# Nanobody variants against the sulfurtransferase TusA

The target is the sulfurtransferase TusA from Actinomycetes.

Target sequence: MTGPDEVTRPAAPTAPAEVLDCRGQRCPLPVIGLARRLPELPVGAVLRVLADDPAAAVDIPAWCRMRGQEFVAAHSEGPGYEVRRTH

Starting nanobody, numbered sequentially along the chain: EVQVVESGGGLVQPGGSLRLSCAASGFTSTSEYSFIAWYRQAPGNQHERVAIILLINMIAYPDSVKGRFTISRDNAKNTGYLQMNSLKSEDTAVYYCARSVYDEDRLKLDEYWGQGTQVTVSS

This is the structural model for those sequences.
Amino acid sequence: MTGPDEVTRPAAPTAPAEVLDCRGQRCPLPVIGLARRLPELPVGAVLRVLADDPAAAVDIPAWCRMRGQEFVAAHSEGPGYEVRRTH
Amino acid sequence: EVQVVESGGGLVQPGGSLRLSCAASGFTSTSEYSFIAWYRQAPGNQHERVAIILLINMIAYPDSVKGRFTISRDNAKNTGYLQMNSLKSEDTAVYYCARSVYDEDRLKLDEYWGQGTQVTVSS
């Protein structure tokens, strides 16, 4: 603990979702992007994947189940899916 | 030239089983993001994807076939399979295999489709 500015800064909200924009891509391209980008983030980080192919609603949760990652949510604001790296 | 050939369709009674094969040749790419997918189309309907498997070990099924259909692959033979169990009359359709190669340089999928194989489930 080194400075008042660091002490007085509120804890960051859950680390901001990094956004992977896969809109316009047909499945399974958003899953491919997810699979490549998620390992580049720290464990615990959340990646928001934007995808407008309806199959993404099936494919992204399926990928998470098979890879042991956490499917956090489908966003209400447009075609977003949040995935947390667990390992 | 890439070629994709389905086989294994036929006539079967409800409750029966069929195994479809999807043989491919002429592939020069081994991208880990390549996939095999099975689609079906009954007359008057749009294509429905019934299974997909990626080399990165993702497998997905829609609820309509989950628990009854199983996709697999044999990479040494460059062949995909769809095991269809507990078949129902609504599974009657032409089944198509789609094989895809991801071109990393162009960031695009190149898709190759077979001619289709008829599956008929009827008593």

All structures and binding effects described here are computed predictions, not experimental findings.

1. The first candidate carries Tyr33Trp in CDR1, where the tyrosine lies against target Ile32 and Arg36 and forms a hydrogen bond with the arginine. With this edit applied, predicted binding is enhanced, and Trp33 is carried forward. The tryptophan gives up Arg36 but covers target Val31, Ile32 and Ala35, a nonpolar helical patch that probably suits its larger ring. A close approach of like charges, binder Lys66 and target Arg65, also disappears in this model.

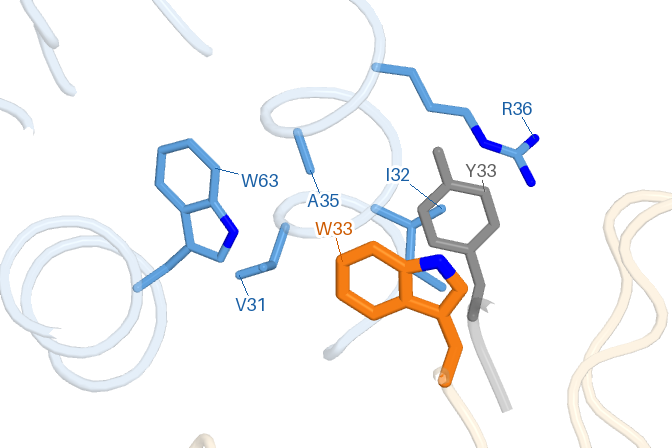
Tyr33Trp with the old side chain in gray, the new one in orange, and target Val31, Ile32, Ala35, Arg36 and Trp63 in blue. Here and below, any dashes link polar atoms that lie close in one sampled model; a bond that most other predictions lack is treated as absent in the text.

2. Tyr102Val replaces a CDR3 ring that touches target Leu29, Ile32 and Arg36. Modelling places it above the best design so far, and it is kept. Valine only grazes Ile32, but binder Leu107 now reaches that residue, and binder Glu104 gains a backbone hydrogen bond with Arg36. The smaller side chain may let the rest of the loop settle against the helix.

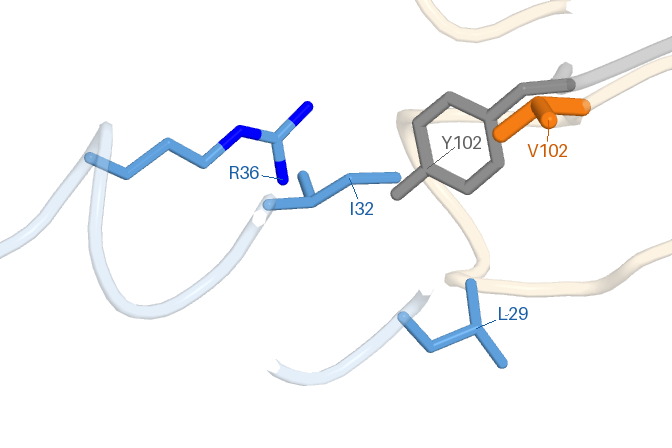
Tyr102Val beside target Leu29, Ile32 and Arg36.

3. Glu104Trp changes the CDR3 glutamate that holds target Arg36 through a salt bridge and a backbone hydrogen bond. The prediction is a worse binder, so Glu104 stays. The nanobody adopts a different pose, with the tryptophan against target Val31, Ala35, Trp63 and Met66. This new packing apparently does not compensate for losing the original arrangement.

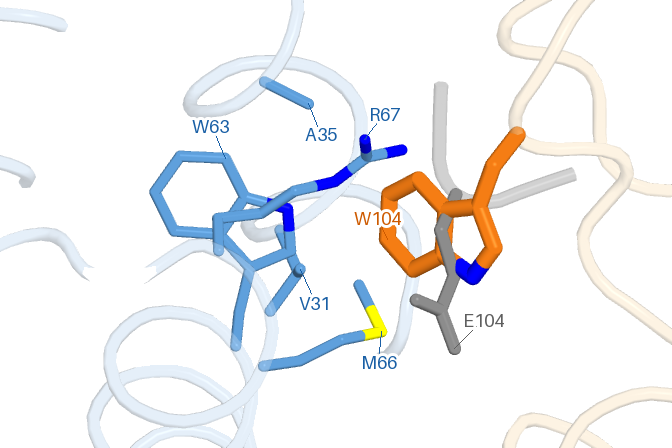
Glu104Trp near target Val31, Ala35, Trp63 and Met66, with the old binder superposed on the new pose.

4. Leu109Ile alters a CDR3 residue resting on target Leu29. With it applied, binding is expected to improve, and the edit is retained. Isoleucine keeps Leu29 and adds target Arg26, while binder Leu107 moves from target Ile32 to Leu29 and binder Glu104 picks up Ile32. Branching nearer the backbone may give the loop a closer fit.

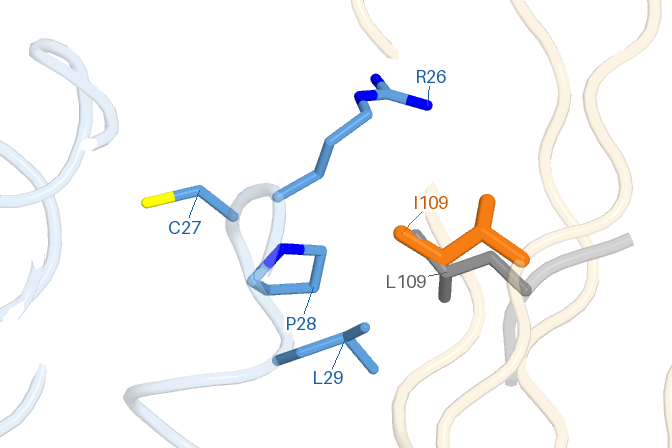
Leu109Ile with target Arg26, Cys27, Pro28 and Leu29.

5. Ile52His/Asp105Glu changes a CDR2 residue in light contact with target Asp59 and a CDR3 residue salt-bridged to target Arg36. The pair is computed to fall far below the best design so far and is dropped. His52 forms a hydrogen bond with Asp59, but binder Arg49 loses its salt bridge there. Glu105 only brushes Arg36, and binder Glu104 loses its packing. The broken charge pairs may be responsible, though this candidate cannot separate the edits.

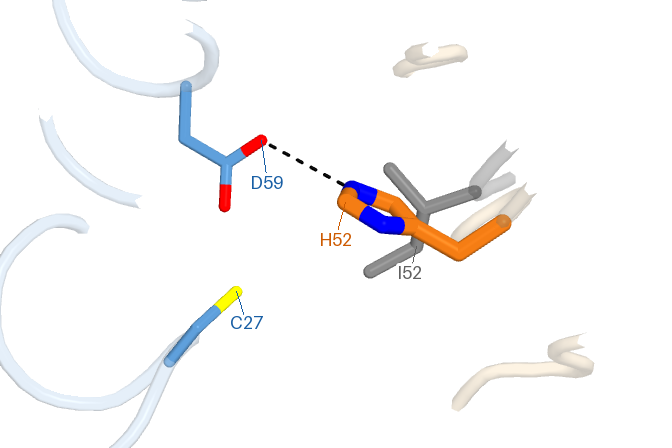
Ile52His beside target Cys27 and Asp59.

6. Met58Ile replaces a CDR2 side chain that spans target Asp59, Ala62, Trp63 and Met66. The result is a far worse predicted binder, and Met58 remains. Isoleucine holds only Trp63, probably because a short, branched chain cannot follow the helix surface as flexible methionine does.

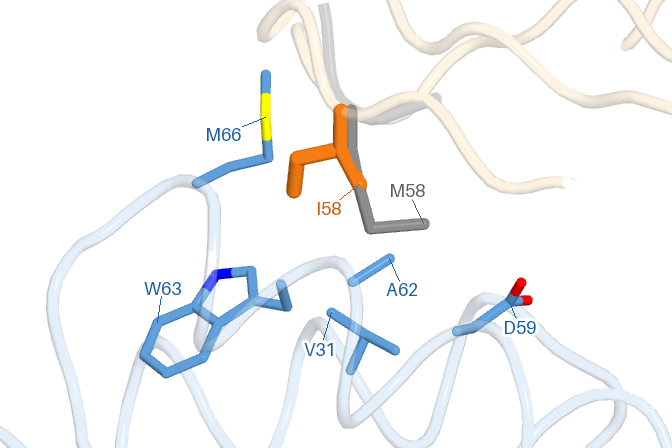
Met58Ile among target Val31, Asp59, Ala62, Trp63 and Met66.

7. Glu111Tyr exchanges the CDR3 glutamate paired with target Arg26. With this edit applied, predicted binding is about the same, and the design keeps Glu111. Tyrosine makes only glancing contact with target Arg26 and Cys27, which suggests that the salt bridge contributes little on balance.

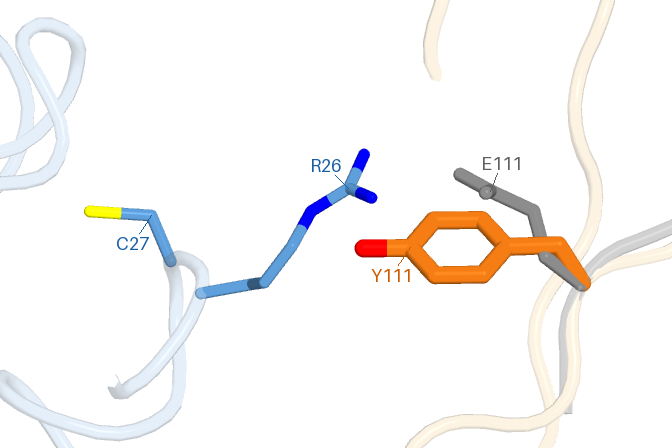
Glu111Tyr next to target Arg26 and Cys27.

8. Trp33Asp puts an acid in place of the CDR1 ring covering target Val31, Ile32 and Ala35. Modelling places it far below the best design so far, and it is discarded. Aspartate finds no lasting contact, binder Asp105 loses its bridge to target Arg36, and binder Leu107 leaves target Leu29. A small charged group seems ill suited to this nonpolar patch.

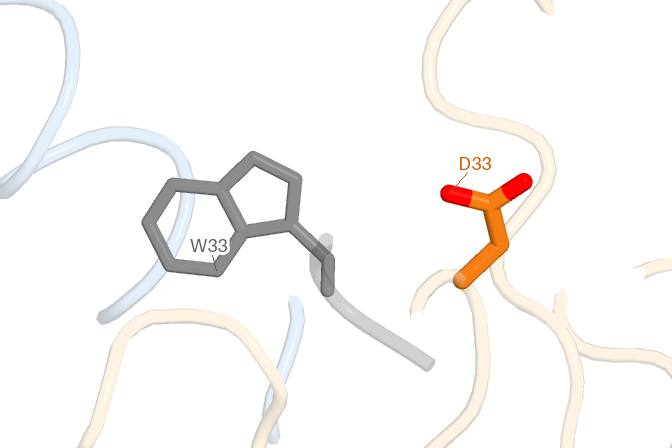
Trp33Asp with the old binder superposed on the new pose and no target residue near enough to draw.

9. Ile56Ala shortens a CDR2 side chain lying against target Met66. The prediction is a much weaker binder, so Ile56 stays. Alanine scarcely reaches target Met66 and Arg67, and packing is also lost between binder Leu54 and target Pro28 and around binder Glu104. The bulk of isoleucine may help seat the wider interface.

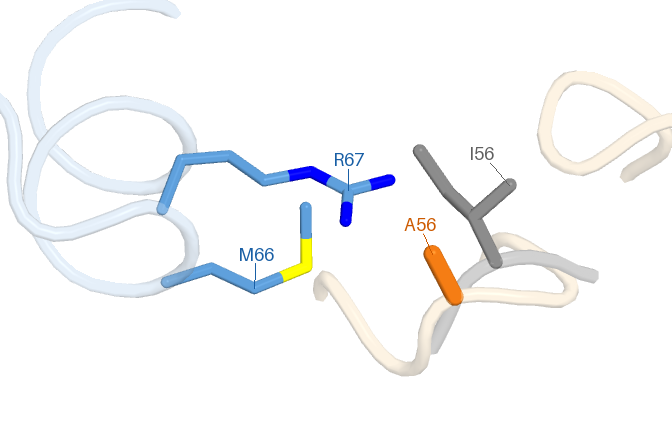
Ile56Ala beside target Met66 and Arg67.

10. Asn57Gly/Ser100Gly changes a CDR2 residue that skims target Met66 and a CDR3 residue with no stable target contact. With both applied, modelled binding is enhanced, and both are carried forward. Contacts at the two positions are unchanged and do not explain the gain. Glycine may permit more favorable loop conformations, but neither edit can be credited alone.

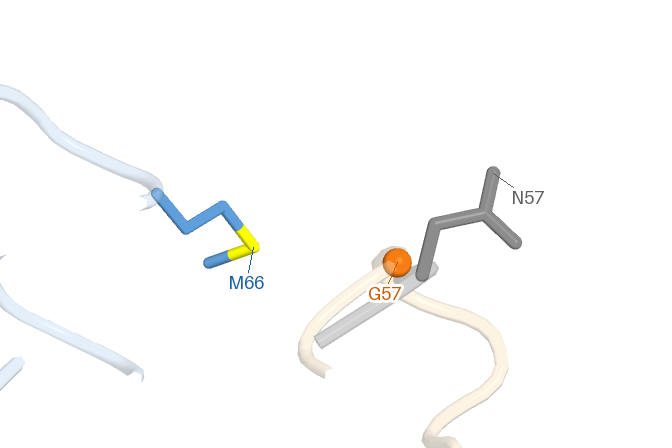
Asn57Gly near target Met66.

11. Asp105Ser replaces the CDR3 aspartate bridged to target Arg36. The prediction puts it roughly level with the best design so far, and it is not adopted. Serine has no persistent contact, and binder Ile52 and Glu104 lose packing. The bridge appears dispensable, perhaps because surface charges are already well solvated by water.

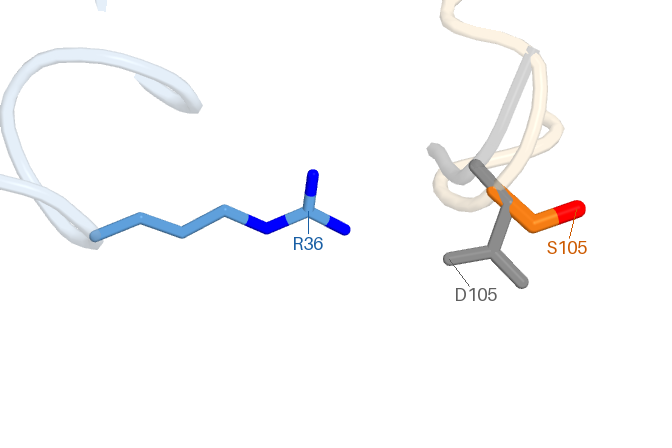
Asp105Ser with target Arg36.

12. Trp33Leu substitutes an aliphatic chain for the CDR1 ring on target Val31, Ile32 and Ala35. This gives a far worse binder in the model, and Trp33 stays. Leucine reaches only Ile32, binder Ile56 leaves target Met66, and binder Glu104 loses its backbone hydrogen bond. Nonpolar character alone seems insufficient without the breadth of tryptophan.

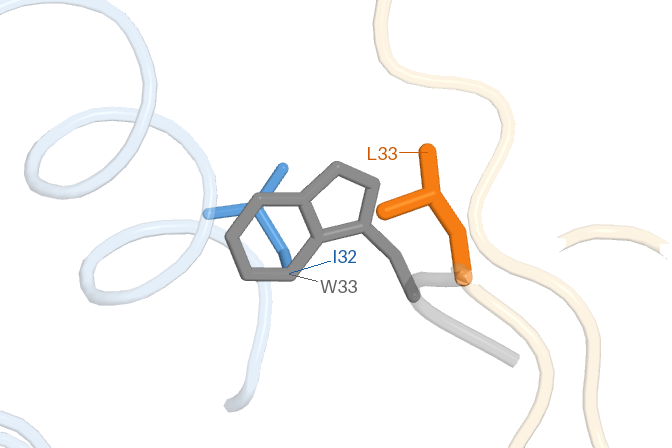
Trp33Leu near target Ile32, with the old binder superposed on the new pose.

13. Ile56Asp introduces a charge at the CDR2 contact with target Met66. With it applied, predicted binding is reduced, and the edit is set aside. Aspartate gains a salt bridge and a backbone hydrogen bond with target Arg67, and CDR3 adds some packing. These gains probably fail to offset the loss of its Met66 contact, reduced packing by binder Trp33 and Met58, and the missing backbone hydrogen bond at binder Glu104.

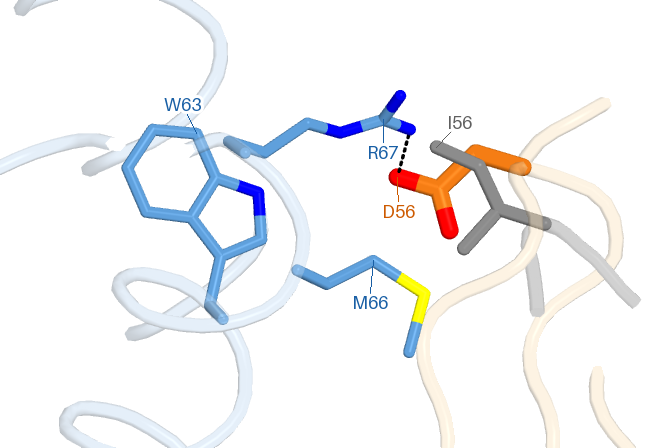
Ile56Asp with target Trp63, Met66 and Arg67.

14. Asp105Tyr places a ring at the CDR3 position paired with target Arg36. Modelling ranks it about level with the best design so far, which is left unchanged. Tyrosine makes only marginal contact with Arg36, again suggesting that this position does not need a charge.

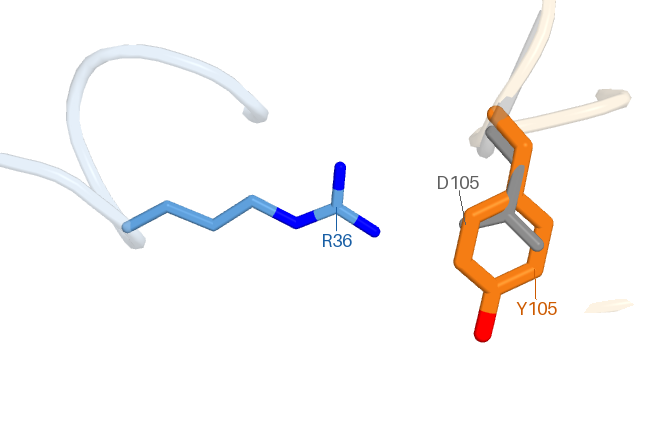
Asp105Tyr beside target Arg36.

15. Ile56Trp/Leu107Ile alters the CDR2 contact with target Met66 and a CDR3 contact with target Leu29. The computed outcome is a far worse binder, and neither edit is kept. Trp56 spreads over target Trp63, Met66 and Arg67, but Ile107 disengages, and binder Trp33, Leu54 and Met58 lose packing. The large ring may displace its neighbors, the Leu29 contact may matter, or both.

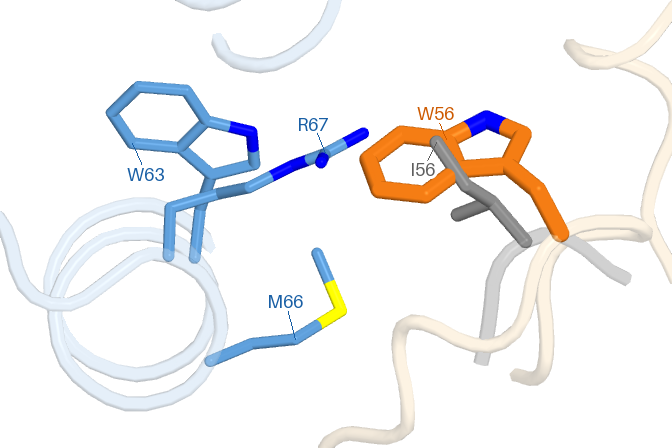
Ile56Trp against target Trp63, Met66 and Arg67.

16. Asp105Glu lengthens the CDR3 acid that pairs with target Arg36. With this edit applied, binding is expected to be maintained, and Asp105 stays. Glutamate only brushes the arginine. Its tolerance here points to Ile52His as the likely cause of the drop in candidate 5, although that candidate lacked the two new glycines.

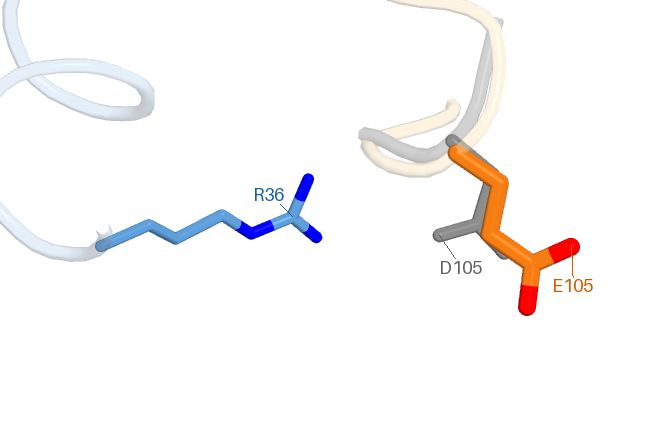
Asp105Glu next to target Arg36.

17. Leu54Phe enlarges a CDR2 residue sitting on target Pro28. The model places it below the best design so far, so Leu54 remains. Phenylalanine still meets Pro28, but binder Ile109 replaces Ile52 on that proline, binder Trp33 trades target Ala35 for Trp63, and binder Met58 leaves target Val31. The ring probably crowds a closely fitted group of side chains.

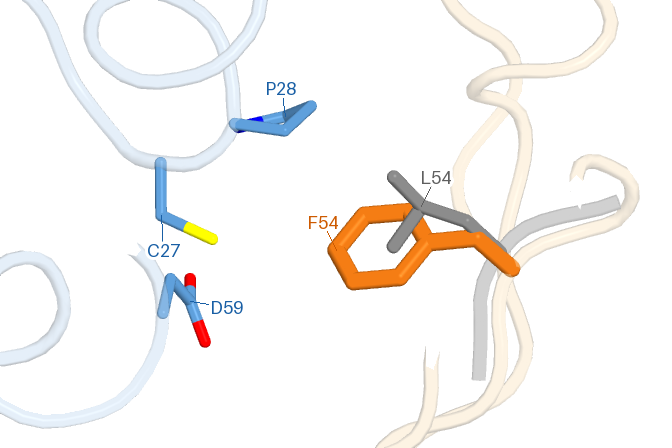
Leu54Phe with target Cys27, Pro28 and Asp59.

18. Gly57Pro changes the CDR2 glycine at the edge of target Met66. The prediction is a weaker binder, and Gly57 is retained. Proline touches Met66 just as lightly, but binder Ile52 loses target Pro28, and binder Met58 loses target Val31 and Met66. Its restricted backbone may bend the loop out of position.

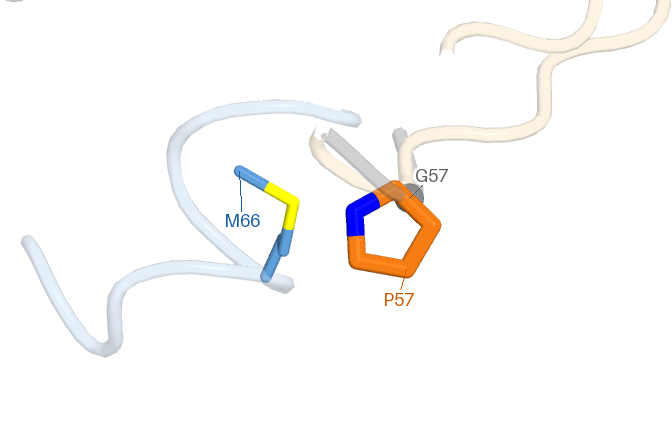
Gly57Pro near target Met66.

19. Trp33Leu/Glu111Lys changes the CDR1 ring on target Val31, Ile32 and Ala35 and reverses the CDR3 charge paired with target Arg26. With both applied, predicted binding is greatly reduced, and the pair is rejected. Leucine again holds only Ile32, lysine makes no lasting contact, and binder Ile56, Ala60 and Glu104 lose interactions. Trp33Leu alone gives a large drop, so the effect of the lysine is unresolved.

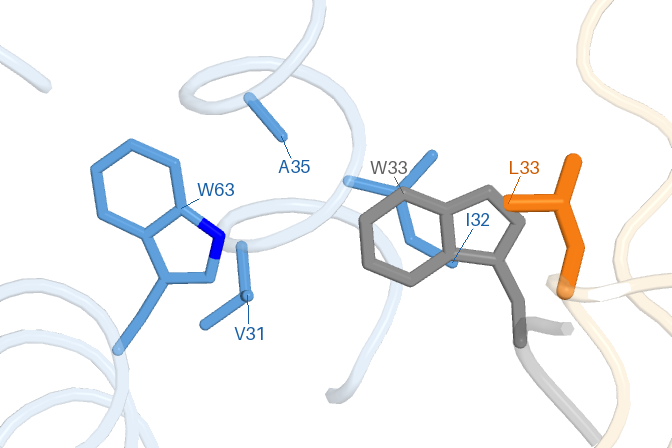
Trp33Leu with target Val31, Ile32, Ala35 and Trp63.

The best design overall is candidate 10, which carries Tyr33Trp/Asn57Gly/Ser100Gly/Tyr102Val/Leu109Ile. It is predicted to bind far better than the starting nanobody, and its interface is modelled with confidence.

Final sequence: EVQVVESGGGLVQPGGSLRLSCAASGFTSTSEWSFIAWYRQAPGNQHERVAIILLIGMIAYPDSVKGRFTISRDNAKNTGYLQMNSLKSEDTAVYYCARGVVDEDRLKIDEYWGQGTQVTVSS

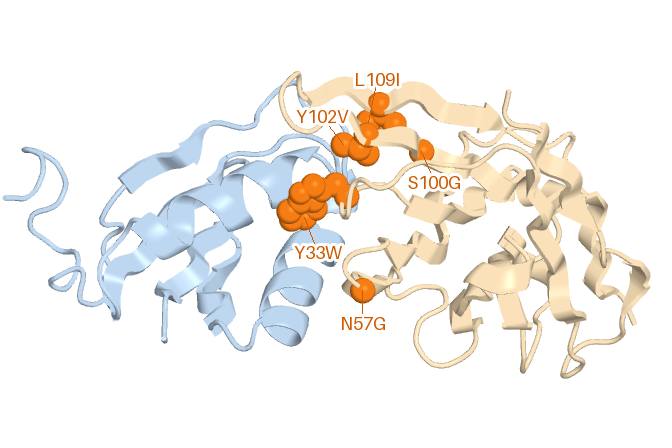
The final complex, with the target in pale blue, the binder in pale orange and side chains that differ from the start as orange spheres.

The predictions favor a binder that fits nonpolar side chains closely to the target's helices and the adjoining loop. Binder Trp33 supplies a broad ring for target Val31, Ile32 and Ala35. Binder Met58 provides a long, flexible chain for the surface around target Trp63, and binder Ile56 a medium-sized one for target Met66. Binder Phe35, Ile52 and Leu54 gather around target Pro28, while binder Leu107 and Ile109 cover target Leu29. Within the binder's loops, valine is preferred to tyrosine at 102, and glycines at 57 and 100 are favored as a pair.

Among polar contacts, the models favor keeping binder Glu104 against target Arg36, and possibly the bridge from framework Arg49 to target Asp59, which is not tested directly. The salt bridges at binder positions 105 and 111 appear optional. The predictions argue against smaller side chains at binder position 33, alanine or aspartate at 56, isoleucine at 58, proline at 57, aromatic bulk at 54 or 104, and probably histidine at 52.